User: The target is the small subunit of exodeoxyribonuclease 7 from Spiroplasma, possibly a single domain of it, and the binder is a nanobody. Both are numbered straight along the chain, not by an antibody scheme.
Target sequence: MNKKNFNDLLNEIKNISEKLNDSNTSMEESIELFKKGTELIKEAKDQLTNLEGEVKKVLENNEFINF
Starting nanobody: QVQLVESGGGLVQAGGSLRLSCAASGRTSSIPDMGWFRQAQGKEREFVATISVIGSTTYYTNSVKGRFTISRDDATNTVYLQMNSLKPEDTAIYYCAAKVRVSSGYVDDVDEYDYWGQGTQVTVSS

Structure prediction before any mutation:
């Protein structure tokens, strides 16, 4: 299974932003690009939230480490 | 609503090349990610390649990397699959597919693609 990684999502968001700044982009196309960009940002945020949860799980399992 | 029509399939000798085309028609409120899948006789449909709607991100299954190239022409709303160095194991029906929703990040999941063409046969003889 090949999943878009975080960097892939950021690159797509960047490319959408560049297209939104293109003077030839219609209002209707701009609305659809913005919707797509919002969905990609949500996916990227979900990937960060999932990573944060995995780090917490690892830290909770390492209770034997003393300083 | 999107309609996808593949073309460019045929019979070719091993080591040869083919270019598949997928013409997209109809109006959509969302810009799709476009992909190619293939199904050999007696096997499940498998992922080949996908390209993002703005043409900057491509993904390939490992067995075709370096041999196949996916591209998009926005002016004609057409997606291409350039297939070089063809092998007999590339023989299959090739399907064009479109993914209009961002429900997960899996580019190779058949269930993520909402629209499908009817397919074009590619046969590679040894």
């Amino acid at each position: 299974m090949n999943k878009k990684n975080f960097n892939d999502l950021l690159n797509e968001i960047k490319n959408i932003s560049e297209k939104l700044n293109d003077s030839n982009t219609s209002m209707e196309e701009s609305i659809e690009l913005f919707k797509k960009g919002t969905e990609l940002i949500k996916e990227a945020k979900d990937q960060l939230t999932n990573l944060e949860g995995e780090v917490k799980k690892v830290l909770e399992n390492n209770e034997f480490i003393n300083f | 609503q999107v309609q996808l029509v593949e073309s460019g399939g045929g019979l070719v000798q091993a080591g040869g090349s083919l270019r598949l085309s997928c013409a997209a028609s109809g109006r959509t409120s969302s810009i799709p990610d476009m992909g190619w899948f293939r199904q050999a006789q007696g096997k499940e449909r498998e992922f080949v390649a996908t390209i993002s709607v703005i043409g900057s991100t491509t993904y390939y299954t490992n067995s075709v990397k370096g041999r196949f190239t996916i591209s998009r022409d926005d002016a004609t709303n057409t997606v291409y699959l350039q297939m070089n160095s063809l092998k007999p194991e590339d023989t299959a029906i090739y399907y064009c597919a479109a993914k209009v929703r961002v429900s997960s990040g899996y580019v190779d999941d058949v269930d993520e693609y909402d629209y499908w063409g009817q397919g074009t046969q590619v046969t590679v003889s040894s």

Advisor: Every structure and every binding outcome discussed here comes from computation, with a modelled interface score standing in for a laboratory measurement.

User: Round 1 starts from that sequence, which is the first reference. Can I order Ile54Val in CDR2 together with Tyr106Phe in CDR3 without worrying about losing binding?

Advisor: Yes, predicted binding should hold about steady, and the reference stays as it is. That says little about either side chain, because neither the starting nanobody nor this variant settles into a pose that can be trusted. Both mutations are mild: Ile54Val trims a greasy side chain, and Tyr106Phe removes a hydroxyl but keeps the aromatic ring. Without a dependable interface, the contacts can't explain the tie.

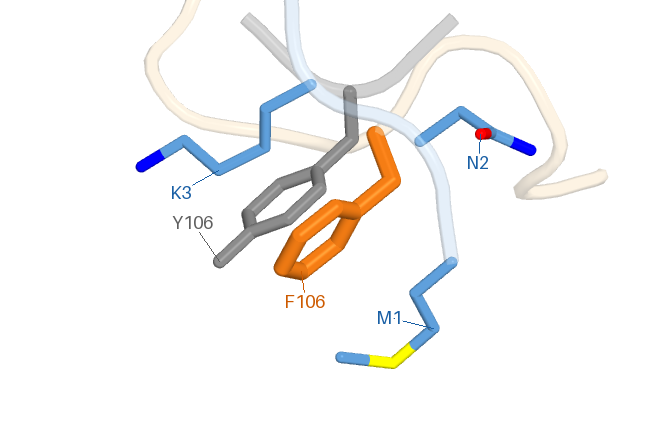
Tyr106Phe, with the old side chain in gray, the new one in orange and the target's Met1, Asn2 and Lys3 in blue. The close-ups each come from a single predicted structure, whose polar contacts are dashed; a bond that most other predictions lack is treated as absent in the text.

User: Round 2 goes back to the starting sequence. Would the variant with Gly55Ser in CDR2 and Val107Leu in CDR3 bind the target better or worse than the reference?

Advisor: Better than the reference, by prediction, so both mutations are carried forward. A usable pose now appears. Leu107 rests against the target's Asn2 and Lys4, near its N-terminus, and the two backbones hydrogen-bond at Asn2. Ser55 only grazes Asn11, Glu12 and Asn15 on a helix. Leucine is larger than valine and may cover more of the Asn2 and Lys4 surface, but the mutations came together, so the gain can't be assigned to one of them.

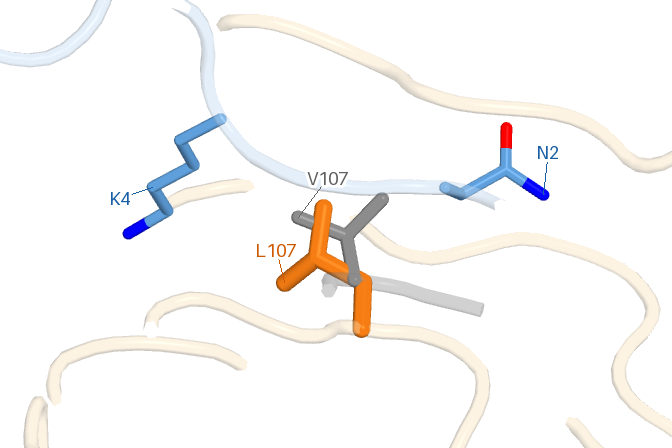
Val107Leu beside the target's Asn2 and Lys4.

User: Round 3 builds on that, with Ile31Met in CDR1 and Ser103Arg in CDR3. Is the pair likely to hurt the interaction with the target?

Advisor: No, it should actually help: the variant is predicted to be better and becomes the reference. Ile31 had only a glancing contact with the target's Lys36, while Met31 lies against Leu33, a pairing of two greasy side chains that plausibly helps. Arg103 touches Glu43 as lightly as Ser103 did, despite their opposite charges. Elsewhere, the binder's Ile54 gains contact with Asn15, and a backbone hydrogen bond to Lys36 passes from Ser29 to Val100. The pair doesn't show which mutation matters.

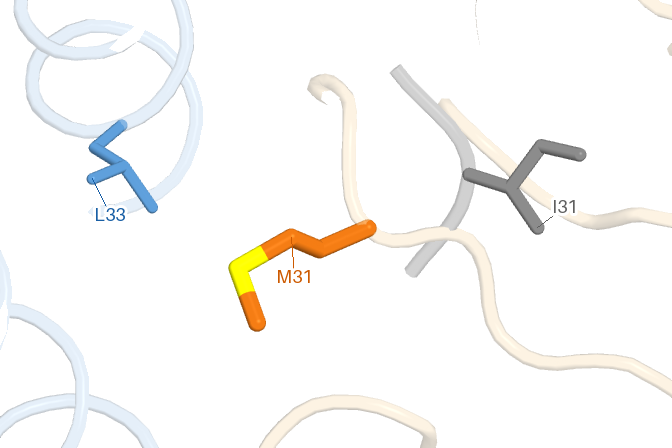
Ile31Met beside the target's Leu33.

User: Round 4 returns to position 107 in CDR3. What happens to binding in the Leu107Ala variant?

Advisor: It likely goes down, and by a lot, so Leu107 stays. In the reference, Leu107 packs against Asn2 and Lys4 and shares a backbone hydrogen bond with Asn2. With alanine, the model no longer finds a convincing pose. This is a single mutation, so the predicted loss belongs to it. The likely reason is size: alanine is too small to fill the space that leucine occupies.

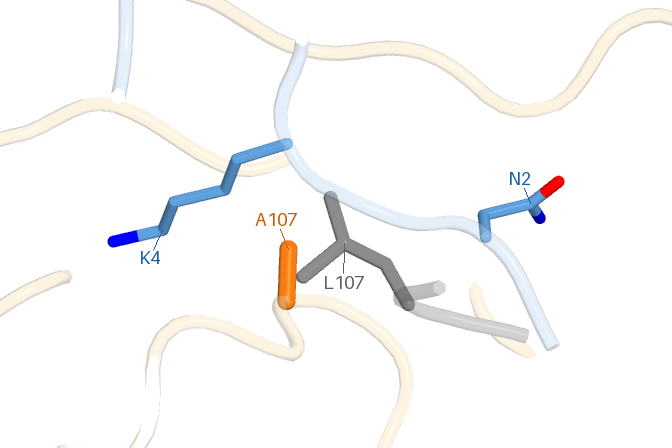
Leu107Ala beside the target's Asn2 and Lys4.

User: Round 5 puts isoleucine back at position 31 in CDR1, leaving the rest of the reference alone. Can I order Met31Ile without worrying about losing binding?

Advisor: No, binding likely drops; the prediction is plainly worse, and Met31 is kept. Met31 reaches the target's Leu33, whereas Ile31 makes no lasting contact with the target. Both side chains are hydrophobic, so greasiness alone can't explain the difference. Methionine's longer, more flexible chain is the likelier reason. This also suggests that Met31 contributed to the gain in round 3, though it leaves Arg103's share unknown.

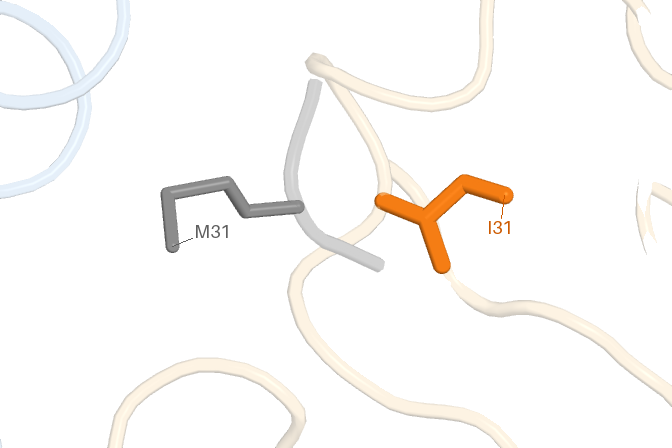
Met31Ile, with the old binder laid onto the new pose and no target residue close enough to be drawn.

User: Round 6 pairs Ser29Gly in CDR1 with Val102Asn in CDR3. Would this variant bind the target better or worse than the reference?

Advisor: Worse than the reference, by prediction, so neither mutation is kept. Ser29 sits against Glu29, and glycine leaves only faint contact with Glu29 and Glu32. Val102 lies against Glu39, Leu40 and Glu43; Asn102 keeps the backbone hydrogen bond to Glu39 but loses that packing. Swapping a greasy side chain for a polar one beside Leu40 may be part of the cost. There are compensations, including a salt bridge from the binder's Asp33 to Lys36, but Ile54 loses Glu12 and Phe47 loses Asn2. The two mutations can't be separated.

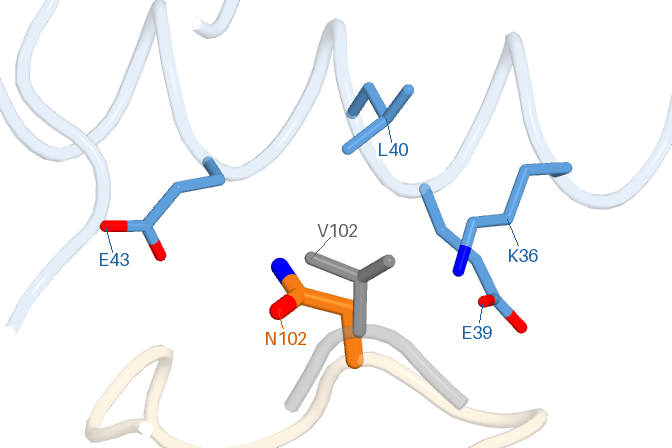
Val102Asn beside the target's Lys36, Glu39, Leu40 and Glu43.

User: Round 7 tries a larger side chain at position 29 in CDR1. Is Ser29Leu likely to hurt the interaction with the target?

Advisor: No, it should actually help, and Leu29 joins the reference. Ser29 was packed against Glu29; Leu29 packs against the neighboring Glu28 instead. A greasy residue among glutamates may look odd, but a glutamate side chain has a carbon stretch below its charged end, and leucine offers more surface to cover it than serine does. That is an inference, but the predicted gain itself comes from this mutation alone.

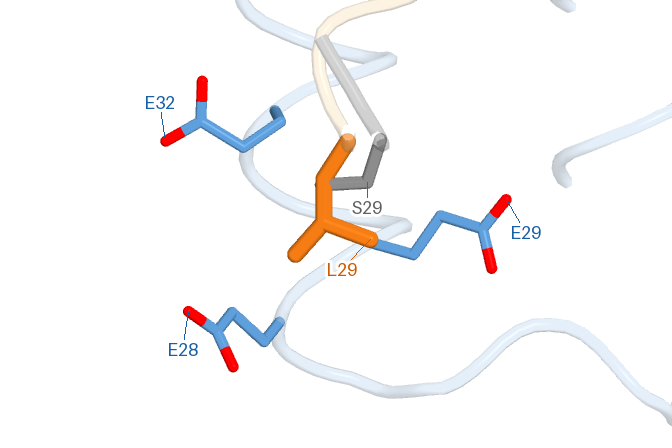
Ser29Leu beside the target's Glu28, Glu29 and Glu32.

User: Round 8 moves to the far end of CDR3. What happens to binding in the Asp108Tyr variant?

Advisor: It likely goes down sharply, and Asp108 stays. The aspartate's side chain hydrogen-bonds to the backbone of the target's Asn2 and also packs against that residue. With tyrosine there, no believable pose is left. Tyrosine is much bulkier and lacks aspartate's negative charge, and either difference could account for the predicted loss.

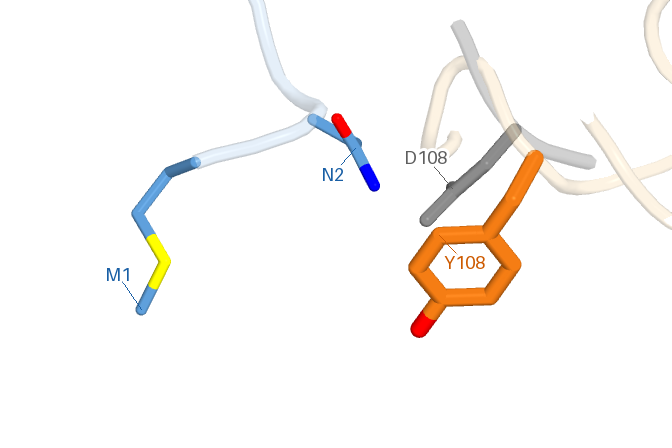
Asp108Tyr beside the target's Met1 and Asn2.

User: Round 9 goes back to CDR1. Can I order Pro32Val without worrying about losing binding?

Advisor: Yes, binding should improve, according to the prediction, and Val32 enters the reference. Pro32 only skimmed the target's Lys36, while Val32 packs against it, perhaps along the carbon part of the lysine side chain. Leu29 also gains a backbone hydrogen bond to Lys36. The exchange isn't free: Ile54 loses its packing and backbone hydrogen bond with Asn15, and Val100 gives up its backbone hydrogen bond to Lys36. On balance the model still favors valine.

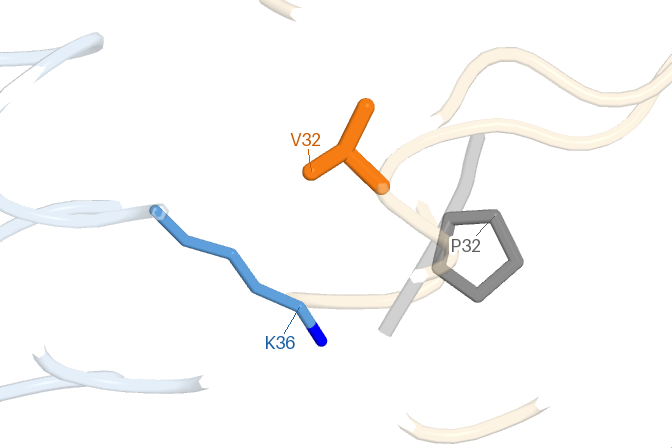
Pro32Val beside the target's Lys36.

User: Round 10 repeats Asp108Tyr, now that the reference carries Val32. Would it bind the target better or worse than the reference?

Advisor: Worse than the reference, again by a wide predicted margin. In the current pose Asp108 still packs against Asn2, though its earlier side-chain hydrogen bond is no longer seen. Tyr108 once more leaves no pose worth trusting. The improved CDR1 doesn't rescue it, which suggests that the problem lies with tyrosine at this position.

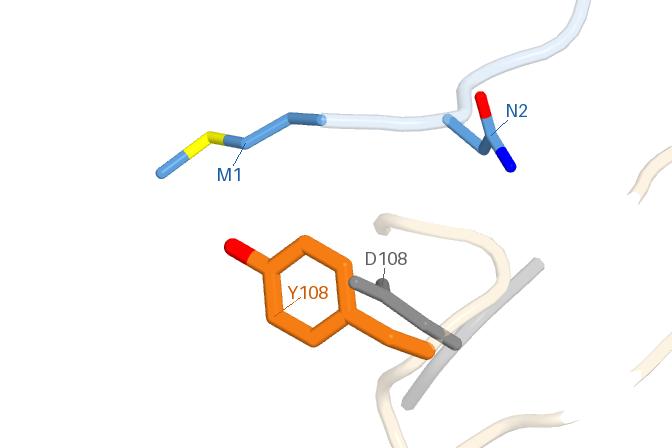
Asp108Tyr on the Val32 background, beside the target's Met1 and Asn2.

User: Round 11 combines Asp108Tyr with Ser104Arg, also in CDR3. Is that pair likely to hurt the interaction with the target?

Advisor: Yes, it likely hurts it badly, and the reference doesn't change. Ser104 has only a slight contact with the target's Glu43, so an arginine could in principle meet an opposite charge there. The model shows no such benefit, because the pose as a whole can't be relied on. Asp108Tyr alone already gave a large predicted loss, so this round says almost nothing about Arg104.

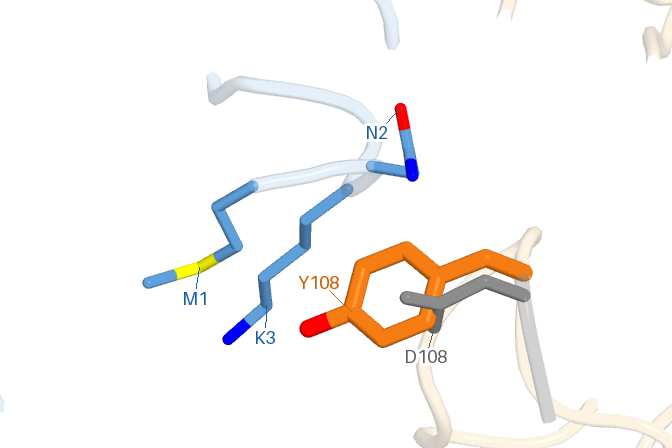
Asp108Tyr from the double variant, laid onto the earlier design's pose, with the target's Met1, Asn2 and Lys3.

User: Round 12 tries a smaller, greasy side chain there instead. What happens to binding in the Asp108Leu variant?

Advisor: It likely goes down, with another large predicted loss, so Asp108 remains. Its packing against Asn2 disappears along with any dependable pose. Leucine is less bulky than tyrosine, so bulk looks like a weaker explanation than it did before. What the two replacements share is the absence of a negative charge.

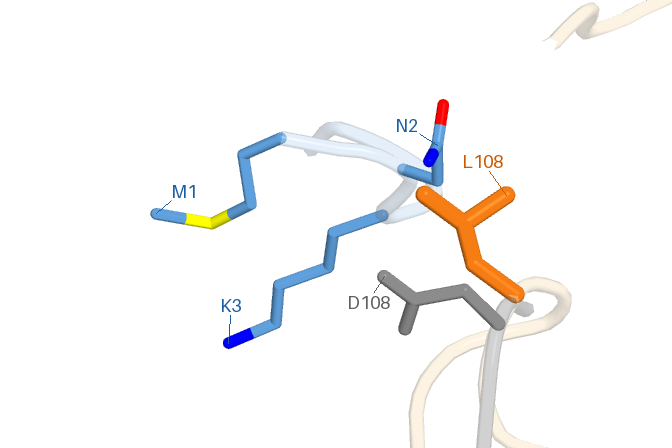
Asp108Leu, laid onto the earlier design's pose, with the target's Met1, Asn2 and Lys3.

User: Round 13 takes Ser52Asp in CDR2 with Arg103Pro in CDR3. Can I order that variant without worrying about losing binding?

Advisor: No, binding likely drops a long way, and both original residues stay. Ser52 hydrogen-bonds to the target's Glu12, while Arg103 has only marginal contact with Glu43. The variant yields no firm pose. Asp52 would place a negative charge near the negative Glu12, a plausible source of trouble, but proline in CDR3 could also disturb the loop. The round doesn't separate them.

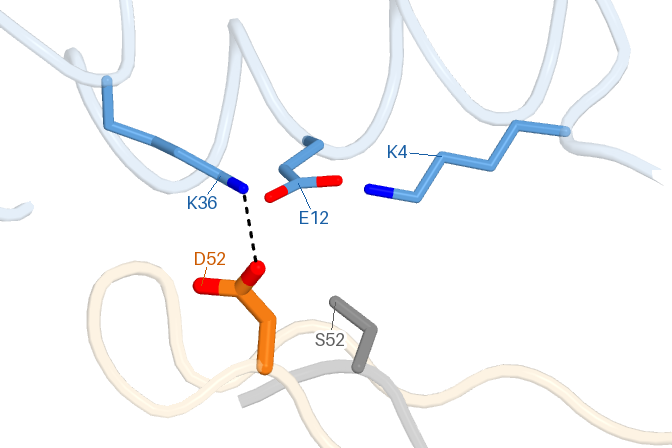
Ser52Asp beside the target's Lys4, Glu12 and Lys36.

User: Round 14 puts leucine at two CDR2 positions, Ser52Leu and Tyr59Leu. Would this variant bind the target better or worse than the reference?

Advisor: Worse than the reference, by a large predicted margin, so neither leucine is adopted. Ser52 supplies the hydrogen bond to Glu12, and Tyr59 packs against Lys4 and Asp8 while also hydrogen-bonding to Asp8. The variant has no trustworthy pose in which to see those contacts. Leucine's side chain can't form hydrogen bonds, so losing polar partners for Glu12 and Asp8 is a reasonable explanation, though the shares of the two mutations remain unknown.

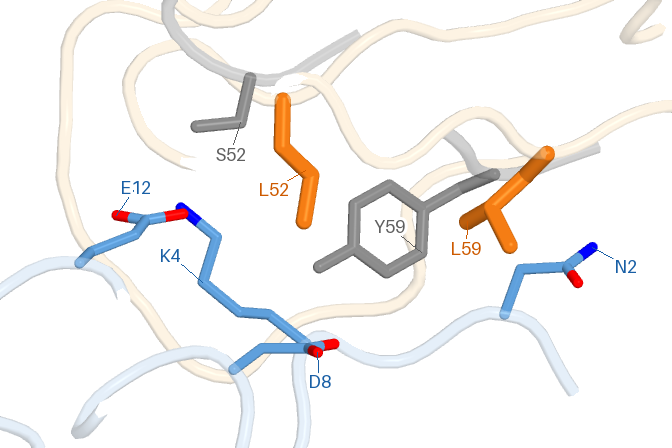
Ser52Leu and Tyr59Leu beside the target's Asn2, Lys4, Asp8 and Glu12.

User: Round 15 stays in CDR3, with Val102Gln and Tyr106Arg. Is the pair likely to hurt the interaction with the target?

Advisor: Yes, it likely hurts it severely, and the reference is unchanged. Gln102 keeps everything listed for Val102: the backbone hydrogen bond to Glu39 and the packing on Glu39 and Leu40. The visible change is at position 106, where Tyr106 packs against Lys3 but Arg106 only brushes Asn2 and Lys3. Two positive charges close together would tend to repel, which makes Arg106 the likelier culprit. The paired test can't prove it.

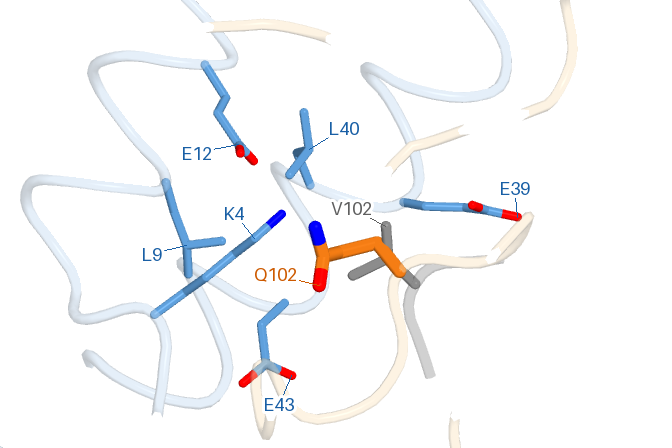
Val102Gln beside the target's Lys4, Leu9, Glu12, Glu39, Leu40 and Glu43.

User: Round 16 reverses the charge at position 108 in CDR3. What happens to binding in the Asp108Lys variant?

Advisor: It likely goes down, again by a large amount, so Asp108 stays. Asp108 packs against the target's Asn2; Lys108 has only a faint contact with Met1. Lysine is polar and can form hydrogen bonds, so polarity alone doesn't seem to be enough here. The result fits a preference for negative charge.

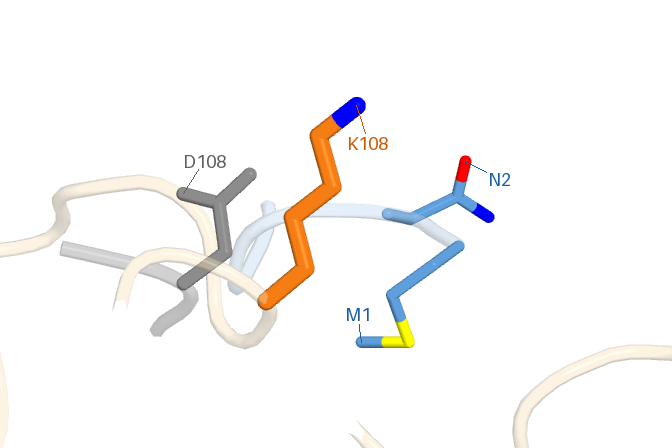
Asp108Lys beside the target's Met1 and Asn2.

User: Round 17 keeps the negative charge but lengthens the side chain. Can I order Asp108Glu without worrying about losing binding?

Advisor: Yes, binding should hold steady, with the prediction about level, so the reference keeps Asp108. Glu108 packs against Met1 and Asn2 and hydrogen-bonds to Asn2, including its backbone. Tyr60 in the binder adds a backbone hydrogen bond to Asn2. Those extra contacts bring no predicted gain, and the contacts don't say why. Still, glutamate is tolerated where tyrosine, leucine and lysine are not, which supports the inference about charge.

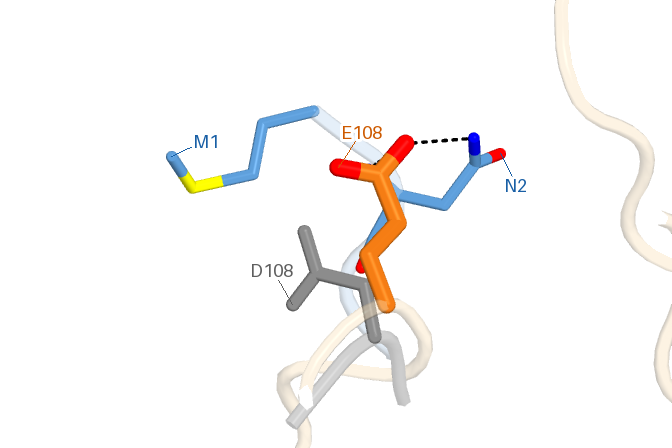
Asp108Glu beside the target's Met1 and Asn2.

User: Round 18 changes position 104 in CDR3 on its own. Would the Ser104Asp variant bind the target better or worse than the reference?

Advisor: Neither; the prediction is about the same, and Ser104 stays. Serine barely meets the target's Glu43, and Asp104 makes similarly light contact with Glu43 and Lys3. Those two target residues carry opposite charges, so any pull and push on the aspartate may roughly cancel. With so little contact either way, a small effect is unsurprising.

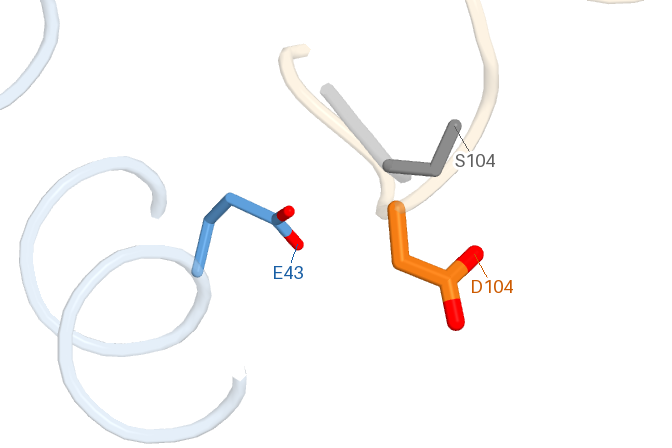
Ser104Asp beside the target's Glu43.

User: Which design is the overall best, and what does it carry?

Advisor: It is the reference set in round 9, with Ser29Leu, Ile31Met, Pro32Val, Gly55Ser, Ser103Arg and Val107Leu. It is predicted to be far better than the starting nanobody, although confidence in its modelled interface is only moderate.
Final nanobody: QVQLVESGGGLVQAGGSLRLSCAASGRTLSMVDMGWFRQAQGKEREFVATISVISSTTYYTNSVKGRFTISRDDATNTVYLQMNSLKPEDTAIYYCAAKVRVRSGYLDDVDEYDYWGQGTQVTVSS

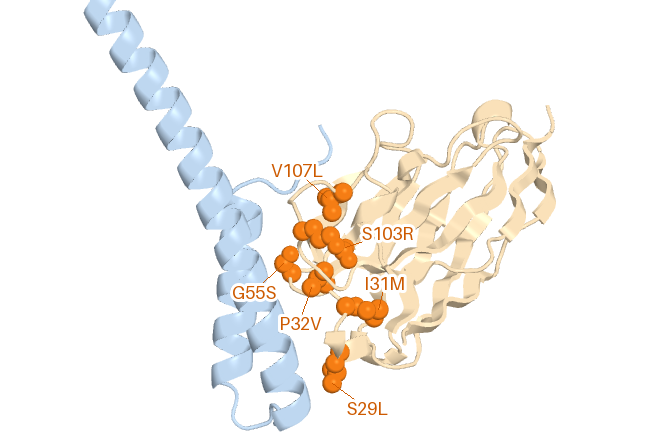
The whole final complex, with the target in pale blue, the binder in pale orange and the side chains that differ from the start as orange spheres.

User: So what does this target want from a binder?

Advisor: The predictions favor a binder that grips the target's N-terminal stretch with CDR3 and covers its charged helices with all three loops.

At the N-terminus, position 107 wants a leucine-sized greasy side chain against Asn2 and Lys4; alanine is predicted to be far too small. Position 108 wants an acid, with aspartate and glutamate about equal and tyrosine, leucine and lysine all strongly disfavored. Tyr106 packs on Lys3, and arginine there is best avoided, though it was tested only alongside Val102Gln.

In CDR1, the predictions favor leucine at 29, methionine at 31 and valine at 32, which suit the helix around Glu28 to Lys36 better than the serine, isoleucine and proline they replace. Charged partners frame this patch: the binder's Arg27 pairs with Glu32, Asp33 with Lys4 and, from CDR3, Arg101 with Glu39. Those three binder residues were never varied, so their importance is inferred from contacts alone.

In CDR2, keep Ser52 for its hydrogen bond to Glu12 and Tyr59 for Lys4 and Asp8. Aspartate or leucine at 52 and leucine at 59 appeared only in losing pairs, so the blame is shared. Ile54 packs on Glu12, Ile16 and Lys36, but its one replacement, valine, was tried before there was a reliable pose.

Val102 packs on Glu39 and Leu40, and its polar replacements also came only in losing pairs. Position 104 looks forgiving, at least toward aspartate. The broad lesson is to match charges with their opposites, spend greasy side chains where they can cover the helices, and protect the contacts at Asn2 first.